# Swapping residues in a minibinder for a Rhodopirellula islandica phosphatase

The target is the dual-specificity Ser/Thr and Tyr protein phosphatase from Rhodopirellula islandica.

Target sequence: MPMLDGTGATAKELRELANEIQQMPKPVLIHCAQGHGRTGLVASAVLLVSGAAQTASDAIAMVQAVRPGIELNATQRSILEQVQ

Starting binder: GSVELEYKENVIILRFPDGTTIVIHEADEDITPEEVAEEMNRIFRSFIVQFPDGSSADNDRTDPELLSIKRKGDFLVFVFAVNGKLRKAYRELQ

Backbone model:
């Protein structure tokens, strides 16, 4: 997991990923291999880069509203805050 | 308008006001190219997904033909022919 050694570099990677997803021809299907936390993180990042959410907390709340079992740990929340 | 989110069958769907759709699937690490094709087909059959040209997935012939698999950055990119149209699915490698 590359996101354990610093949040700045990992946030750049997540922002780039979310931007790439936003630019892909639609509809687009993304397979996230690392389970519910990663899926929630990617979905939240897309909401932020698209402008559908203005803050990490709002993005997370939108995802949790439809998938209550998704929980982001403190490191993941910090990463998402740097994407905003 | 606002983005609508839906969760069903291990999929988060983001539906934007302009009709575009981003589908994020919680995949197993061992998913094969054939399983990706089956999941893509299942997802497009199970949900009404509009394309920019006004067509929808529920009007597509449903058996995708896998044409290529290529690595691009942190993704495997699967290209399918579905009802004469090219479709892509992206599997995150991390």
């Amino acid at each position: 997991m590359p996101m354990l050694d610093g949040t700045g570099a990992t946030a750049k990677e997540l922002r780039e990923l979310a931007n790439e997803i936003q630019q892909m021809p639609k509809p687009v299907l993304i397979h996230c291999a690392q389970g519910h936390g990663r899926t929630g993180l990617v979905a939240s990042a897309v909401l932020l880069v698209s402008g559908a959410a203005q803050t990490a907390s709002d993005a997370i709340a939108m995802v949790q509203a439809v998938r209550p079992g998704i929980e982001l740990n403190a490191t993941q929340r910090s990463i998402l805050e740097q994407v905003q | 308008g606002s983005v609508e989110l839906e969760y069903k069958e291990n999929v988060i769907i983001l539906r934007f006001p302009d009709g575009t759709t981003i589908v994020i699937h919680e995949a197993d690490e061992d998913i094969t190219p054939e399983e990706v094709a089956e999941e893509m087909n299942r997802i497009f059959r199970s949900f009404i997904v509009q394309f920019p040209d006004g067509s929808s997935a529920d009007n597509d012939r449903t058996d995708p033909e896998l044409l290529s698999i290529k690595r691009k950055g942190d993704f495997l990119v699967f290209v399918f022919a579905v009802n004469g149209k090219l479709r892509k699915a992206y599997r995150e490698l991390q």

All structures and effects on binding here are a prediction model's plausible guesses, not measurements.

## Step 1: Y7F+L14M

Binder Y7 lies against target V66 and R67, hydrogen bonding to the latter, while binder L14 touches target V46. Relative to the parent sequence, the pair seems to disfavor predicted complex formation and is dropped. M14 adds target L47, but F7 loses the hydrogen bond, a possible cost.

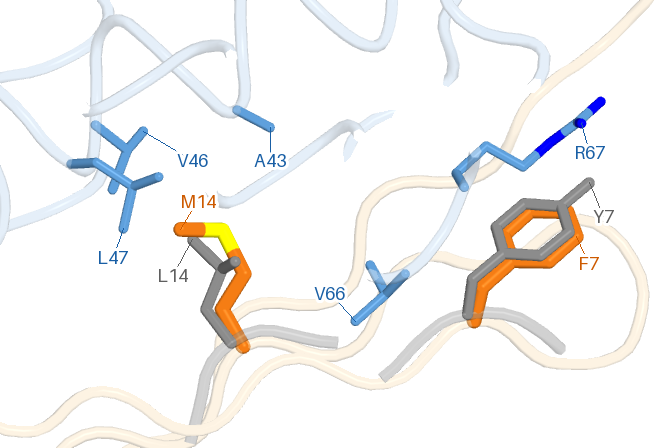
Y7F+L14M near target V46, L47, V66 and R67, with old side chains gray, new ones orange and target residues blue. These views use one predicted model apiece and draw its polar contacts as dashes; the text follows the consensus of the predictions, so the two can differ.

## Step 2: E6F+Y7R+Y90F+R91K

Binder E6 grazes target V66, beside Y7. Binder Y90 covers target M24, V28 and I30, and R91 meets target H31. Given these swaps, the model expects diminished binding, so the parent sequence stays. No reliable pose emerges to show which swap is responsible.

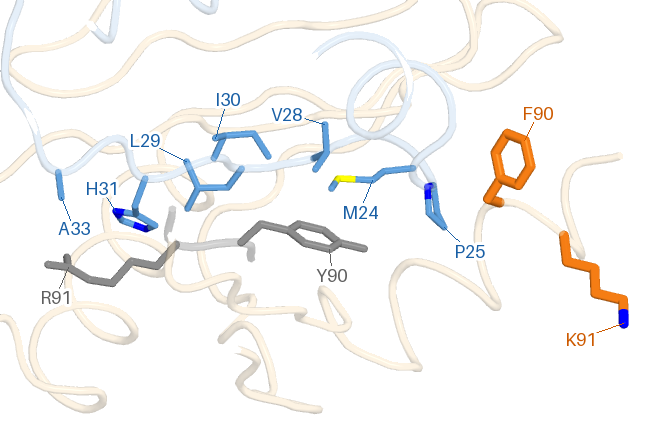
Y90F+R91K, overlaid on the earlier pose, near target M24, V28, I30 and H31.

## Step 3: I12Q+E26H+P52D+F75L

In the binder, I12 touches target T39, E26 forms a salt bridge with target R67, P52 brushes target K26, and F75 contacts target L17, E20, M24 and I30. The combination impairs predicted binding and is discarded. Its placement is uncertain, though losing the acid and some hydrophobic surface could matter.

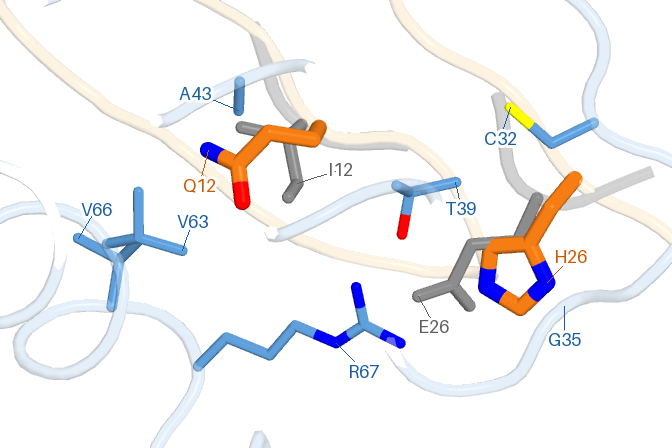
E26H+I12Q near target G35, T39 and R67.

## Step 4: Y7K+F16R+I43V+R91F

These binder positions touch target V66 and R67, S50, L29, and H31, respectively. The variant is predicted to bind far worse than the parent sequence, which stays. The model cannot settle on a pose; putting charges where aromatic rings packed may contribute.

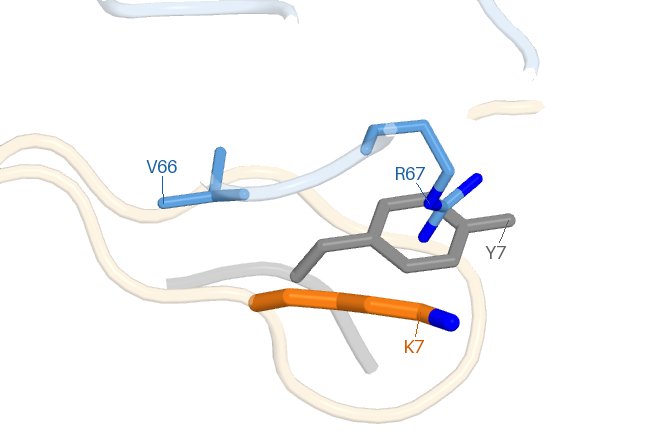
Y7K beside target V66 and R67.

## Step 5: V23L+E39D

Here binder V23 pairs its backbone with target V28 and I30 and rests on L29, while binder E39 has no steady partner. Predicted binding is enhanced, and both swaps are kept. L23 preserves those contacts, D39 reaches target H31, and binder F44 gains target L29. Packing around this target strand may be improving.

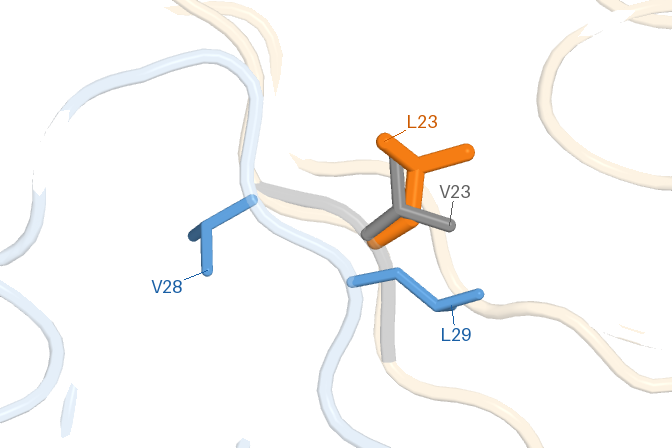
V23L beside target V28 and L29.

## Step 6: F16H+I22Q+L23G+I24T

Binder F16 touches target S50. On either side of L23, I22 contacts target I21, K26 and V28, and I24 contacts target T39, V42 and A43. Relative to the parent sequence, these swaps seem to strongly disfavor predicted complex formation and are dropped. There is no dependable pose, but polar replacements probably weaken hydrophobic packing, and flexible glycine may loosen the strand.

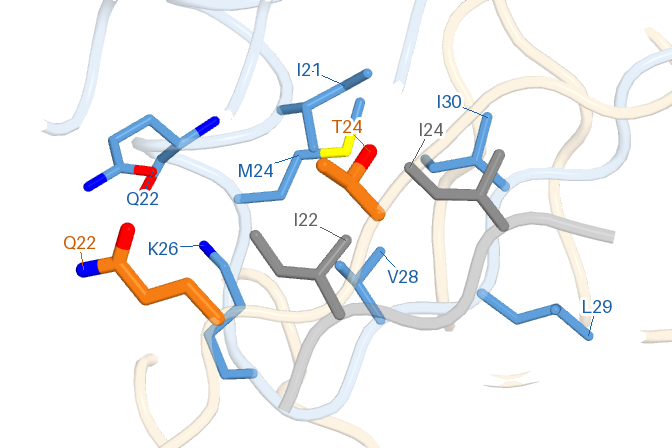
I22Q+I24T, overlaid on the earlier pose, near target I21, K26, V28 and I30.

## Step 7: L23A+A27K

Binder L23 rests on target L29, while A27 touches target H31 and bonds to the backbone of C32. Given these swaps, the model expects essentially unaltered binding, and neither is kept. Both positions retain their contacts, suggesting that backbone pairing tolerates these side chains, although opposing effects could cancel.

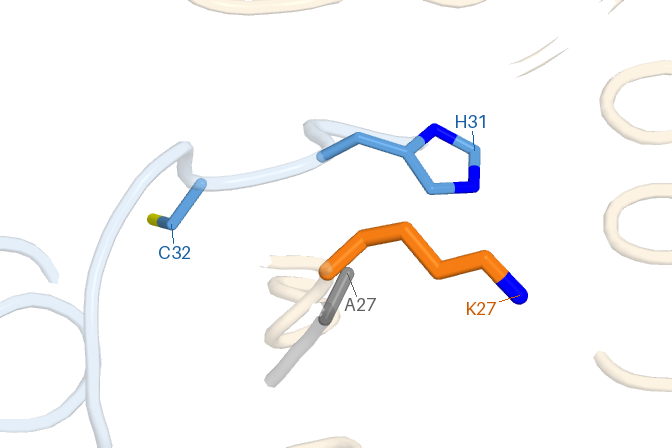
A27K beside target H31 and C32.

## Step 8: G1M+Y7R+L23V+D39E

Binder G1 has no stable contact, while Y7, L23 and D39 touch target R67, L29 and H31, respectively. This set greatly impairs predicted binding and is discarded. Undoing step 5 plausibly contributes, but without a trustworthy pose the cause stays open.

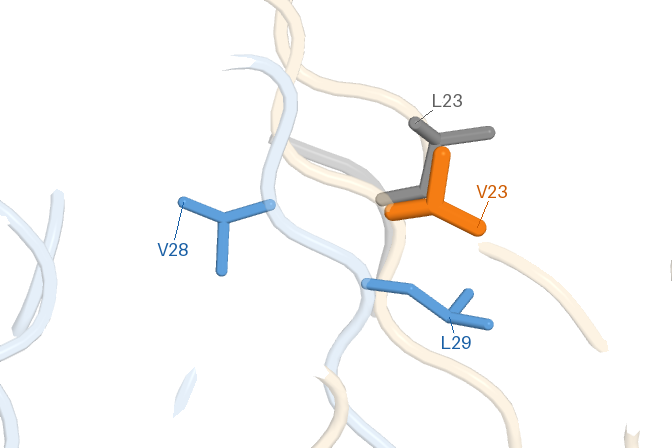
L23V beside target V28 and L29.

## Step 9: A27Y

Binder A27 sits at the end of its strand, against target H31 and C32. The variant is a worse predicted binder than the parent sequence, so alanine stays. Y27 adds hydrogen bonds to target H31 and Q34, but binder H25 and V36 lose their hold on H31. The large ring may displace useful neighbors.

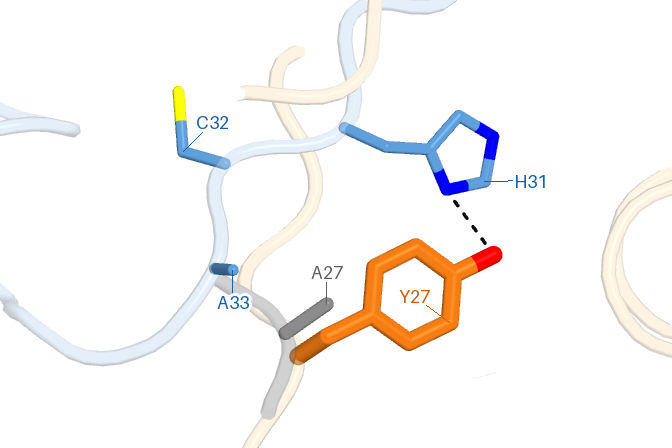
A27Y near target H31, C32 and A33.

## Step 10: E92L

Here binder E92 makes a salt bridge with target R38 and a backbone bond with H31. Predicted binding is enhanced, and the swap carries forward. L92 keeps the backbone bond and packs against target L17, while binder F75 gains target I21. Hydrophobic packing apparently suits this spot better than the charge pair.

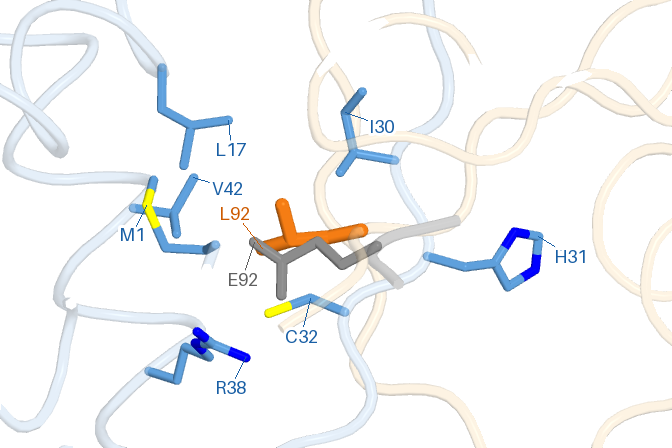
E92L among target L17, I30, H31 and R38.

## Step 11: K88F

Binder K88 has no lasting contact with the target. Relative to the parent sequence, K88F seems to leave predicted complex formation about the same and is not adopted. The ring only skims target L29, probably too lightly to matter.

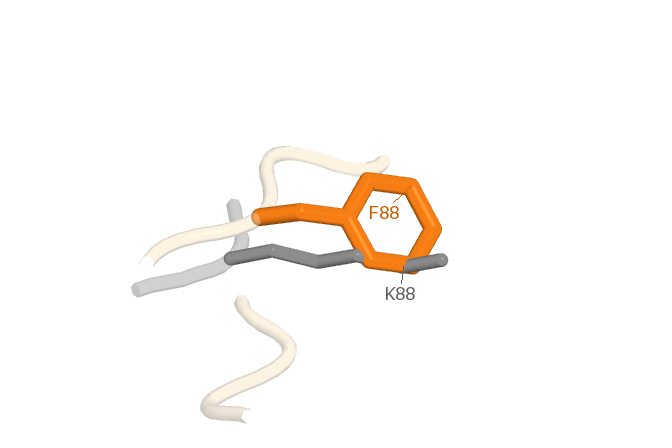
K88F, with no target residue close enough to draw.

## Step 12: A27S+F51Y

Binder A27 contacts target H31 and C32, and loop residue F51 leans on target P27. Given this pair, the model expects diminished binding, so both are dropped. S27 keeps its backbone bond but stops packing against H31, while Y51 still touches P27. The lost packing may matter, though neither swap is tested alone.

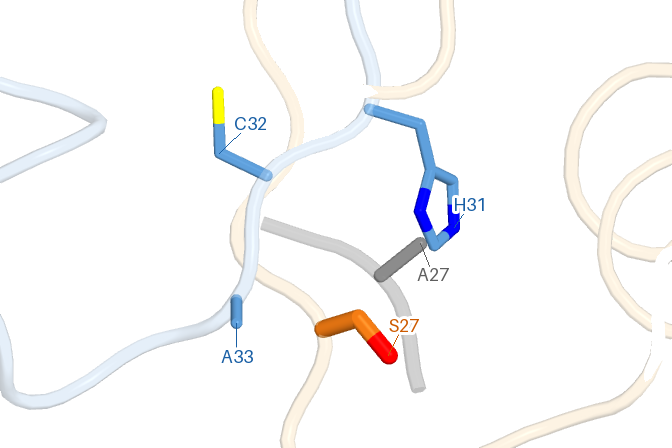
A27S near target H31, C32 and A33.

## Step 13: I22V

Binder I22 nestles among target I21, K26 and V28. Trimming it to valine hardly moves predicted binding, and isoleucine stays. V22 loses target I21 but holds the others, so that extra reach appears dispensable.

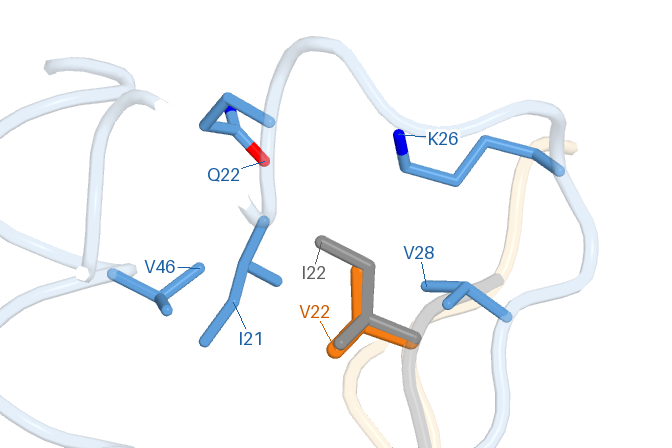
I22V near target I21, K26 and V28.

## Step 14: F51M

Binder F51 lies against target P27. The variant is predicted to bind worse than the parent sequence and is set aside. M51 finds no steady contact, the pose shifts, and binder I22 loses target K26 and V28. Aromatic rings pack well against proline, so this one may help position the binder.

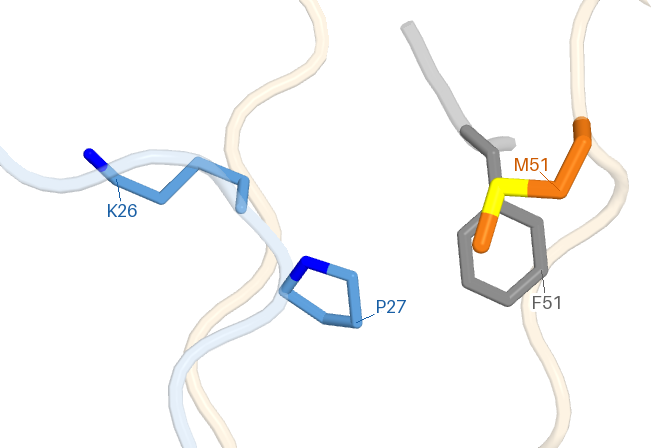
F51M near target K26 and P27.

## Step 15: Y7R+T21S+K88F+Y90L

Here binder Y7 hydrogen bonds to target R67, T21 pairs with the backbone of target V28, K88 lacks a steady partner, and Y90 covers target M24, V28 and I30. Predicted binding is enhanced, and all four swaps are kept.

F88 now packs against target M24 and P25 and bonds to the backbone of L29. S21 and L90 preserve their predecessors' contacts. R7 keeps its packing but loses the hydrogen bond and brings a like charge near target R67. Since K88F alone changes little, the smaller L90 may be making room for the ring, but no single swap can take the credit.

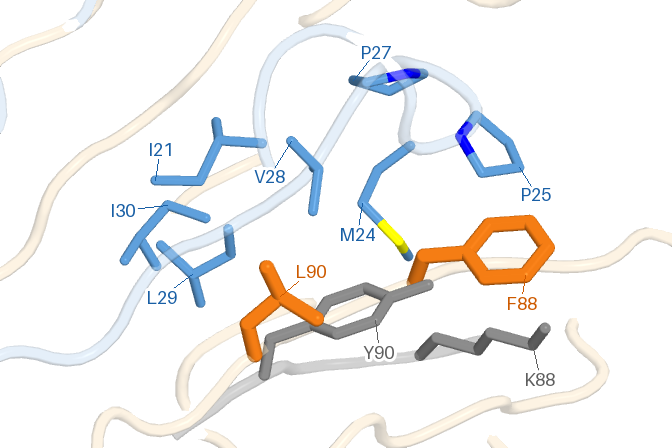
Y90L+K88F near target M24, P25, V28, L29 and I30.

## Step 16: L23V

Binder L23 pairs with target V28 and I30 and rests on L29. Relative to the parent sequence, L23V seems to disfavor predicted complex formation, so leucine stays. V23 has the same partners, although binder E26 loses target Q34. The contacts offer no clear explanation, and alanine's tolerance in step 7 argues against size alone.

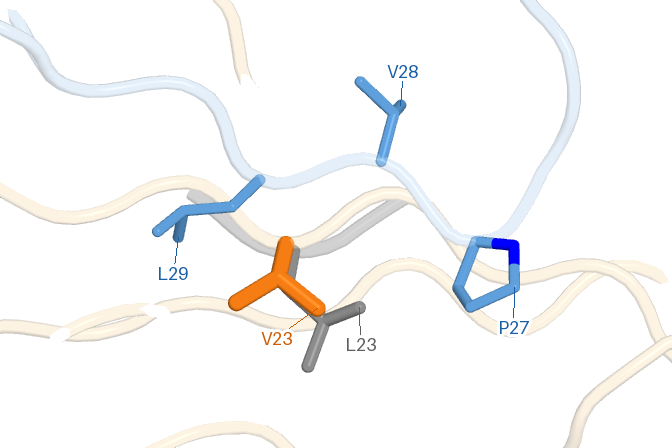
L23V near target P27, V28 and L29.

## The best design: Y7R+T21S+V23L+E39D+K88F+Y90L+E92L

The swaps from steps 5, 10 and 15 give a confidently modelled interface and far better predicted binding than the start.

Final binder: GSVELERKENVIILRFPDGTSILIHEADEDITPEEVAEDMNRIFRSFIVQFPDGSSADNDRTDPELLSIKRKGDFLVFVFAVNGKLRFALRLLQ

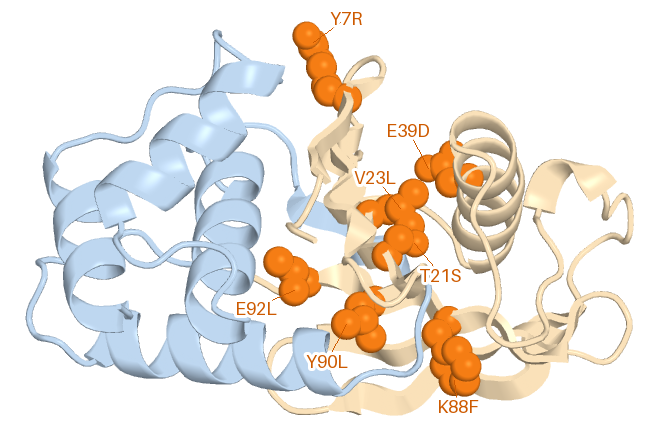
The whole final complex, with the target pale blue, the binder pale orange and side chains that differ from the start as orange spheres.

## What this target wants

The predictions favor a binder that pairs backbones with target residues V28 to Q34 using two strands, binder positions 21 to 27 and 88 to 92. Hydrophobic side chains support that pairing: isoleucine or valine at 22, leucine over valine at 23, isoleucine retained at 24, leucine over glutamate at 92, and F88 alongside L90.

Around those strands, the favored design keeps an aromatic F51 on target P27, F75 on target L17, an acidic E26 opposite target R67, and a small A27 beside target H31.

The predictions discourage tyrosine at binder position 27, methionine at 51, and replacing several hydrophobic interface residues at once with polar or charged ones. They also favor judging swaps in context: Y7R appears in two losing combinations and K88F does little alone, yet both belong to the best design.